Biochemist: The target is a type II toxin-antitoxin system toxin of the RelE/ParE family, from Nitrososphaerota: MSRNPKKWDFTKPEDFRSQVLKLLPSLRPKLTEVMTALSESENPIASHKKKITPHGEFYTERLNDDYRLSFNVDFKNRRIIIIRVGAHKSVYGKK

The starting binder is a nanobody, numbered sequentially: EVQLVESGGGLVQAGGSLRLSCVASGITSSLELAAWYRQPPGNERDWVATIDGGSTEYADSVKGRFTVSRDNAKNTLYLQMNSLEPEDTATYYCWDGDLLIWGQGTLVTVSS

Co-folded model of the target and the binder:
């Protein structure tokens, strides 16, 4: 019997490992903390504002001053769709 | 579901050695990108060492004394710790970088 039966699953981009490796090792615990918190939340976007760009719509979590995790939520399938982890500008726009 | 279970911690005299193990259980864990972190009493979790496939990287404070390695057949990550110092006292955590999960930790106490 699972202790957290209502956790959200993640879908991660194919290159997510390389994105994580671009983070300093000291920041990777914060990424882990943020993703764990999202997966265990009742509603991952309850206190988030949607960001709207020409490339799409998404939500962000702050890792520090410079780095963000961007994502969307598939409520039907109870999945958090990870878009990117990276520097602030790379999250809002491709590059 | 995947679990990481660390073992091998304990009390050791300064100058001694310990080998930590982290066994990954579950269908999806590979420990391909994995790391050791440590949390000294009352402090934040600090990076110790990373293994990414065949490449390794170490924090400056442990270089030359600690070695991270992986046994694919046993799905196990190791940390060989030599020339231990009291400042190495901490709870050591295994981290899987693809799944972004932690183990429960194993306590290492180095006495002077």
């Amino acid at each position: 019997m699972s202790r957290n039966p209502k956790k959200w699953d993640f879908t991660k981009p194919e290159d997510f490992r390389s994105q994580v490796l671009k983070l300093l090792p000291s920041l990777r615990p914060k990424l882990t903390e943020v993703m764990t918190a999202l997966s265990e939340s009742e509603n991952p976007i309850a206190s988030h504002k949607k960001k709207i760009t020409p490339h799409g719509e998404f939500y962000t979590e702050r890792l520090n001053d410079d780095y963000r995790l961007s994502f969307n939520v598939d409520f039907k399938n109870r999945r958090i769709i990870i878009i990117r982890v990276g520097a602030h500008k790379s999250v809002y726009g491709k590059k | 579901e995947v679990q990481l279970v660390e073992s091998g911690g304990g009390l050791v005299q300064a100058g001694g050695s310990l080998r930590l193990s982290c066994v990954a259980s579950g269908i999806t864990s590979s420990l391909e990108l994995a790391a050791w972190y440590r949390q000294p009493p009352g402090n934040e979790r600090d990076w110790v060492a990373t293994i990414d496939g065949g490449s390794t990287e170490y924090a400056d404070s442990v270089k030359g004394r600690f070695t991270v390695s992986r046994d694919n057949a046993k799905n196990t990550l190791y940390l060989q710790m030599n020339s231990l110092e009291p400042e190495d006292t901490a709870t050591y955590y295994c981290w899987d970088g693809d799944l972004l999960i932690w183990g429960q930790g194993t306590l290492v106490t180095v006495s002077s």

Where does it sit?

Structural biologist: On a mainly helical patch of the target, from F16 to M35, plus the loop residue K12. All structures and changes in binding here are computed, not measured. Each design is compared with the best so far, the template.

Biochemist: How would E32D+D52W change the binder's engagement with the target?

Structural biologist: It strengthens predicted engagement and becomes the template. In CDR1, E32 merely rests against target R17, whereas D32 forms a salt bridge. In CDR2, W52 trades its predecessor's R17 salt bridge for packing on target R17 and L21. Either substitution could be responsible.

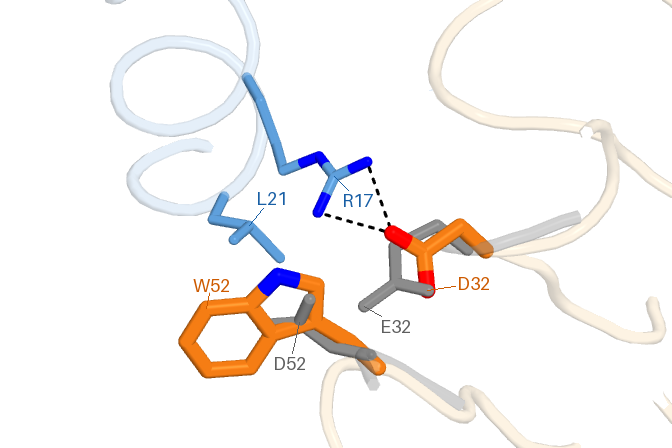
E32D+D52W beside target R17 and L21, with old side chains gray, new ones orange and target residues blue. Dashes in these pictures mark polar contacts in a single prediction; a bond that most other predictions lack is treated as absent in the text.

Biochemist: Would W52L+S55D be an affinity-maturing change?

Structural biologist: No, predicted affinity stays about flat, so the template stands. Leucine only grazes target R17 and L21, and neither residue at CDR2 position 55 makes lasting contact. Framework Y37 gains packing on target P25, perhaps compensating.

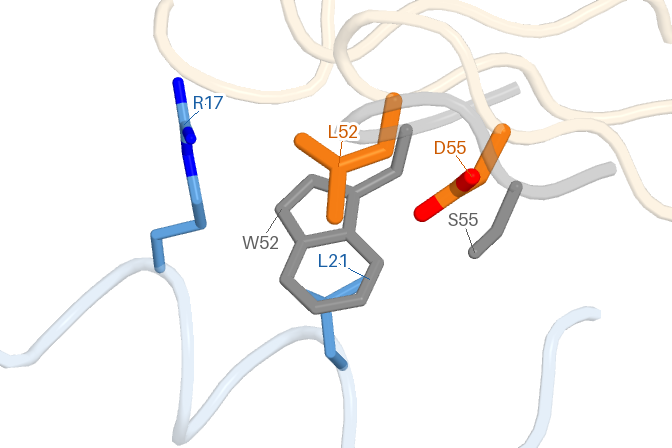
W52L+S55D with target R17 and L21.

Biochemist: Is W95Q beneficial, detrimental or neutral?

Structural biologist: Strongly detrimental in the prediction. In CDR3, W95 lies against target R28 and hydrogen-bonds to target T32. With glutamine, the binder cannot be placed reliably, suggesting that hydrogen-bonding ability cannot replace the broad ring.

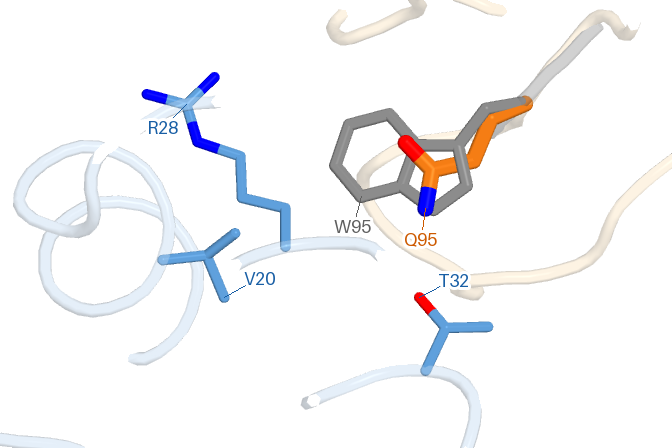
W95Q overlaid on the template's pose, with target V20, R28 and T32.

Biochemist: Does D32T+G97N affect binding?

Structural biologist: It seems to: predicted binding weakens greatly, with no dependable pose. Threonine lacks the charge for the bridge to target R17, and asparagine adds bulk where CDR3's G97 skims target V20. Either could be costly.

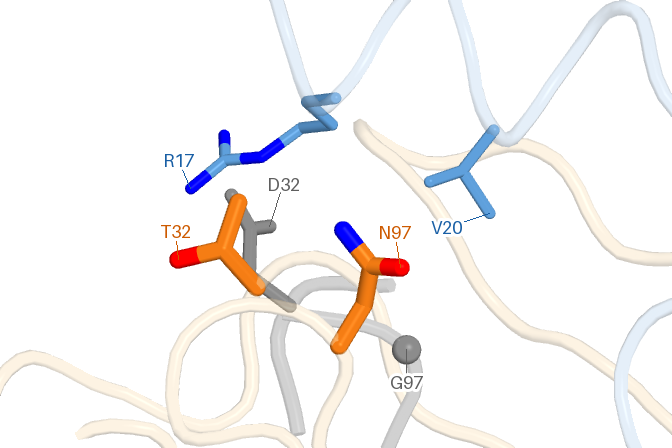
D32T+G97N with target R17 and V20.

Biochemist: How would I101L change engagement?

Structural biologist: It weakens predicted engagement. Both side chains at this CDR3 position only brush target T32. The binder's D32 loses its bridge to target R17, though the local contacts don't explain why.

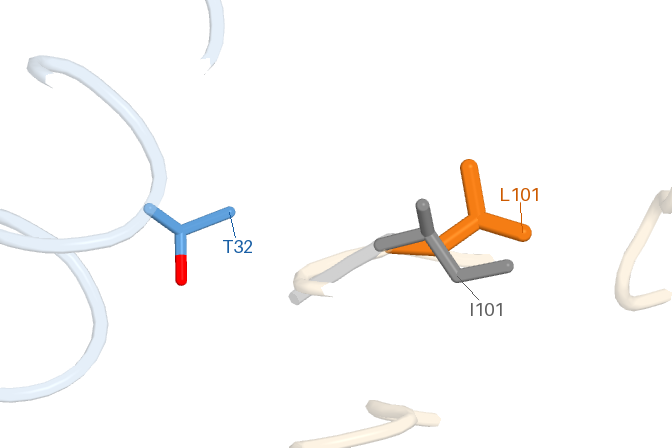
I101L with target T32.

Biochemist: Would W95V mature affinity?

Structural biologist: No, predicted affinity erodes sharply, and the placement becomes uncertain. Valine is hydrophobic, but probably too short to cover target R28, and its side chain cannot hydrogen-bond to target T32.

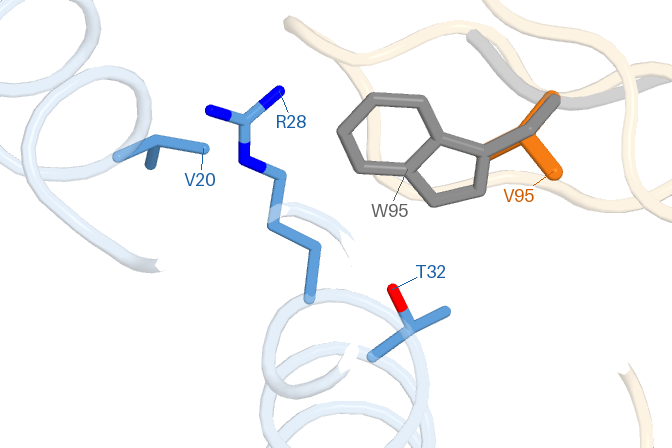
W95V overlaid on the template's pose, with target V20, R28 and T32.

Biochemist: Which label suits L100V?

Structural biologist: Beneficial, as modelled, and it joins the template. This CDR3 residue keeps its packing on target F16, L31 and M35 and adds T32, so the shorter branch may fit this largely hydrophobic surface more snugly. Binder E1 also gains a salt bridge to target K7, and Y37 packs against target P25.

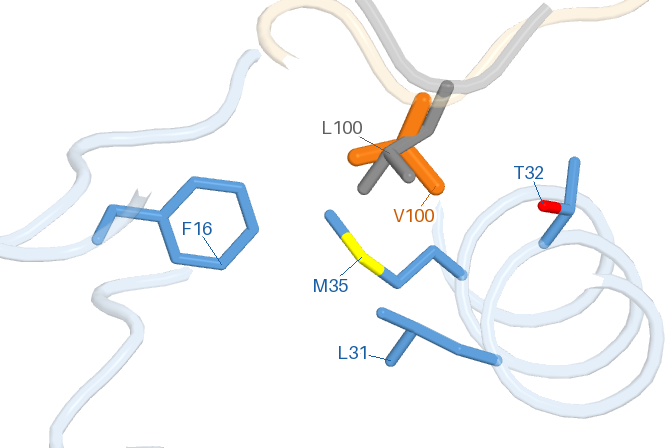
L100V with target F16, L31, T32 and M35.

Biochemist: Does G53R affect binding?

Structural biologist: Apparently: predicted binding weakens. The CDR2 glycine has no persistent contact, while arginine brings positive charge near target R17, probably causing repulsion.

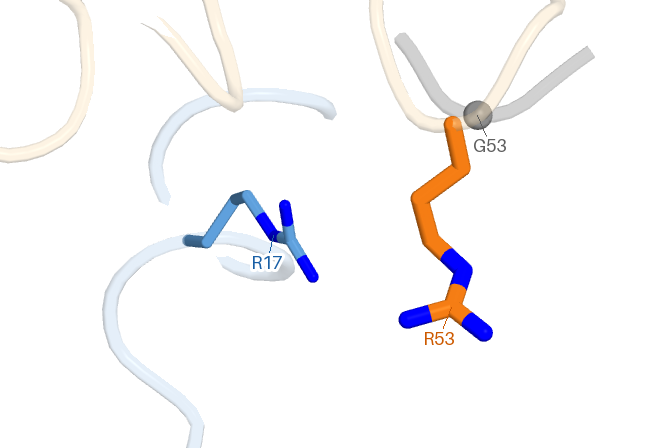
G53R with target R17.

Biochemist: What would L33F do to engagement?

Structural biologist: It strengthens predicted engagement and is carried into the template. In CDR1, leucine contacts target R17 and L21; the larger ring also reaches V20, plausibly burying more hydrophobic surface. The gain comes despite losing the bridge from binder E1 to target K7.

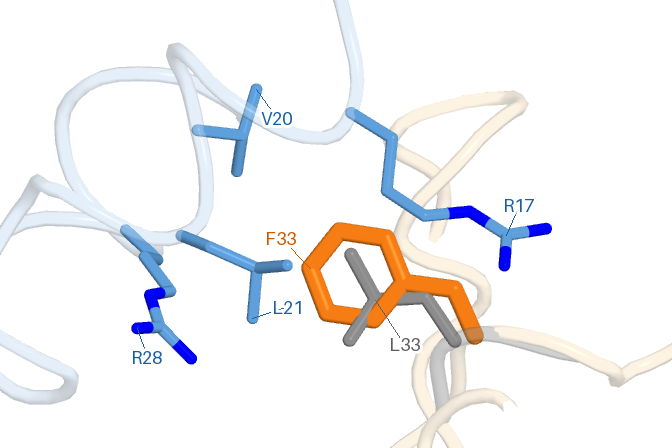
L33F with target R17, V20, L21 and R28.

Biochemist: Would D98T+L99N be affinity-maturing?

Structural biologist: No, computed affinity drops steeply. In CDR3, T98 keeps the backbone hydrogen bond to target K12 but loses the salt bridge to target R17. Position 99 goes from grazing target K12 to grazing K6. The binder shifts, and its V100 leaves target F16 and L31. The lost charge may matter, but it isn't isolated.

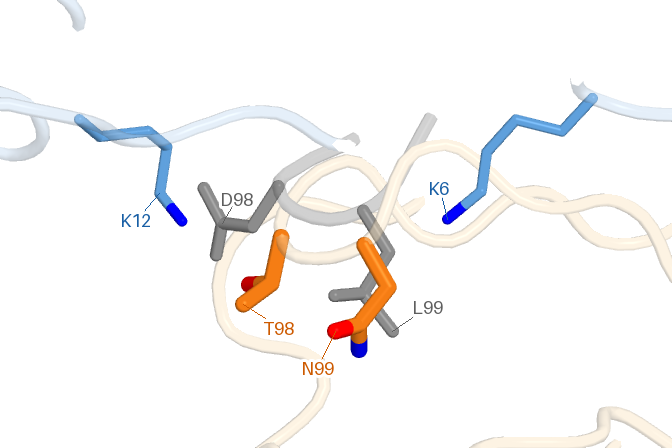
D98T+L99N with target K6 and K12, the old binder overlaid on the new pose.

Biochemist: How would you label T28I?

Structural biologist: Roughly neutral by prediction, so it isn't kept. Neither side chain at this CDR1 position makes sustained contact with the target.

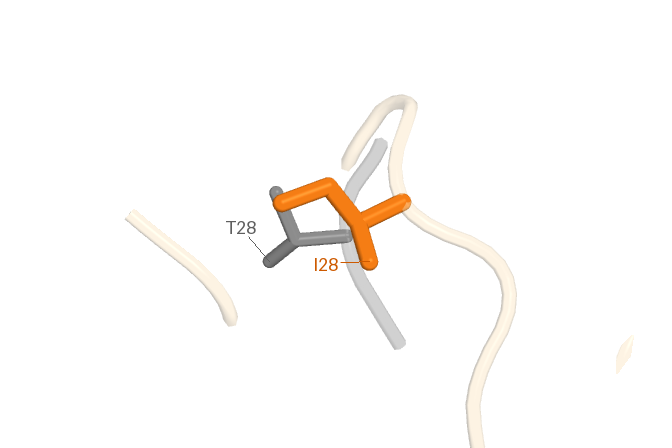
T28I, with no target residue close enough to draw.

Biochemist: Tell me whether W52L+G97V affects binding.

Structural biologist: It seems to: predicted binding is far weaker. Position 52 still contacts target L21. G97 only skims target F16, whereas valine presses on target V20 and L21. Binder V100 gains a backbone hydrogen bond to target T32, but F33 loses target V20 and D32 its salt bridge. Since W52L was tolerated in an earlier pairing, I suspect valine crowds its neighbors.

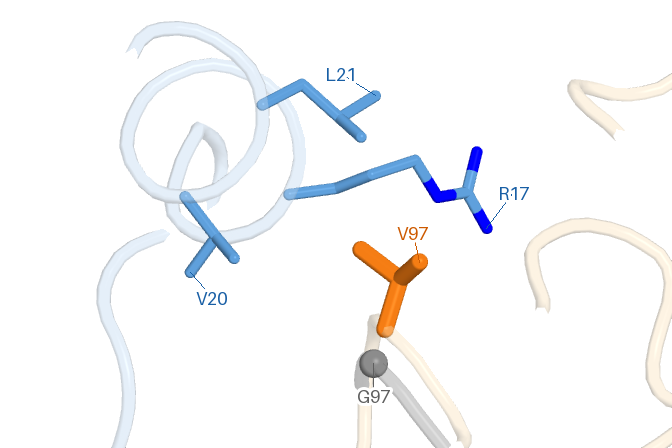
G97V with target R17, V20 and L21.

Biochemist: How would G97T+V100N change engagement?

Structural biologist: It greatly weakens predicted engagement, leaving no trustworthy pose. Threonine adds bulk near target F16, and asparagine puts a polar amide where valine meets target F16, L31, T32 and M35. Both could contribute.

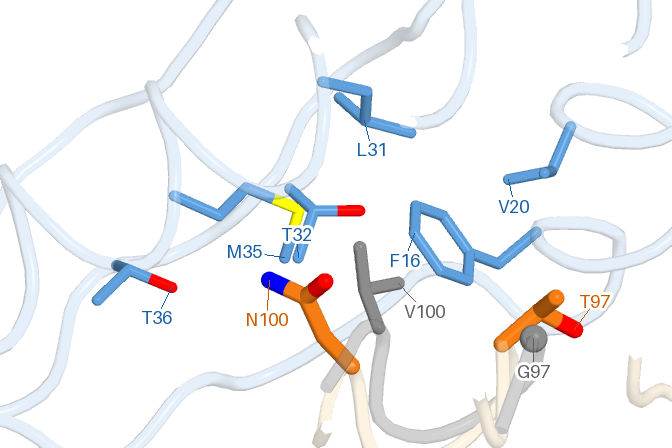
G97T+V100N overlaid on the template's pose, with target F16, V20, L31, T32 and M35.

Biochemist: Would F33Y+W95N mature affinity?

Structural biologist: No, modelled affinity erodes severely, and no reliable placement emerges. Tyrosine adds a hydroxyl to the ring contacting target R17, V20 and L21, while asparagine removes the ring serving target R28 and T32. Earlier replacements of W95 suggest its loss could suffice, so tyrosine's effect is unknown.

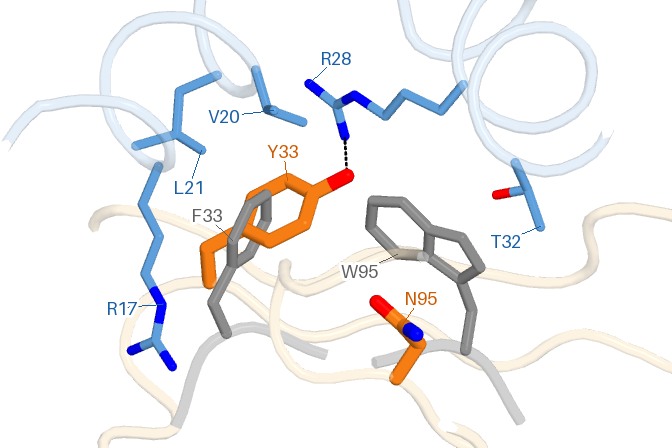
F33Y+W95N with target R17, V20, L21, R28 and T32.

Biochemist: Which label fits D32L+L99T?

Structural biologist: Highly detrimental, as computed. L32 makes only glancing contact with target R17, while position 99 brushes target K12 before and after. The lost salt bridge is the likelier cause, though the substitutions aren't separated.

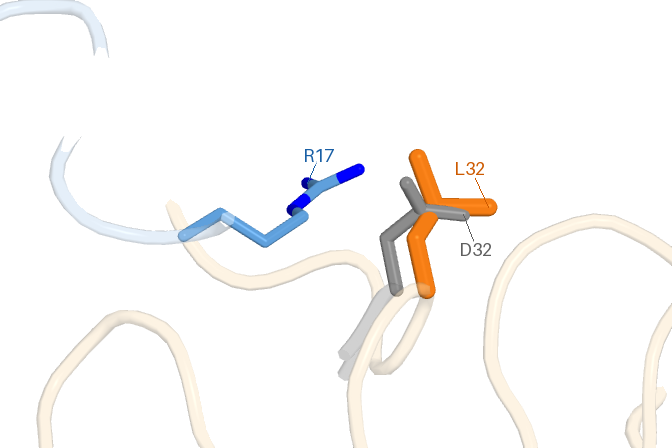
D32L with target R17.

Biochemist: Does D32G+W95Y affect binding?

Structural biologist: It appears to: predicted binding falls a long way. Glycine gives up the bridge to target R17. Tyrosine rests on target T32 but loses tryptophan's hydrogen bond and its contact with target R28. The binder shifts, gaining contacts to target K6, R28 and P29, while Y37 loses its hydrogen bond to target P25 and V100 leaves target F16 and L31. Neither substitution can be singled out.

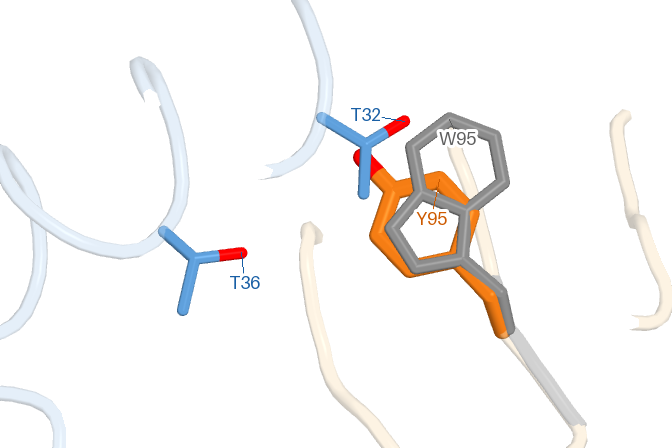
W95Y with target T32 and T36, the old binder overlaid on the new pose.

Biochemist: Which design is best overall?

Structural biologist: The one carrying E32D+L33F+D52W+L100V, with a confidently modelled interface and predicted binding far better than the start: EVQLVESGGGLVQAGGSLRLSCVASGITSSLDFAAWYRQPPGNERDWVATIWGGSTEYADSVKGRFTVSRDNAKNTLYLQMNSLEPEDTATYYCWDGDLVIWGQGTLVTVSS

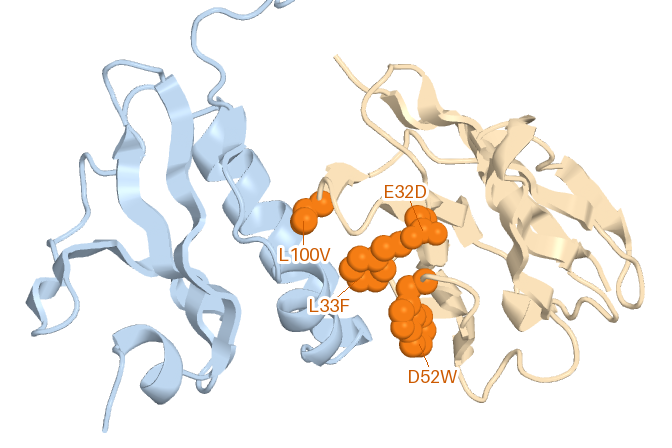
The final complex, target pale blue and binder pale orange, with side chains that differ from the start as orange spheres.

Biochemist: So what does this target want from a binder?

Structural biologist: The predictions favor acidic residues around target R17, supplied by binder D32 and D98, and hydrophobic cover nearby: F33 on target V20 and L21, and W52 on L21, although leucine may serve there. They favor tryptophan at binder position 95, against target R28 and T32, and a compact valine at 100, against target F16, L31 and M35. Framework Y37, W47 and W102, never varied, complete the interface along target P25, P29 and T32.

They disfavor replacing binder W95, putting arginine at 53 near target R17, or swapping I101 for leucine. On evidence from paired substitutions only, they also argue against removing either aspartate, enlarging G97 or making position 100 polar.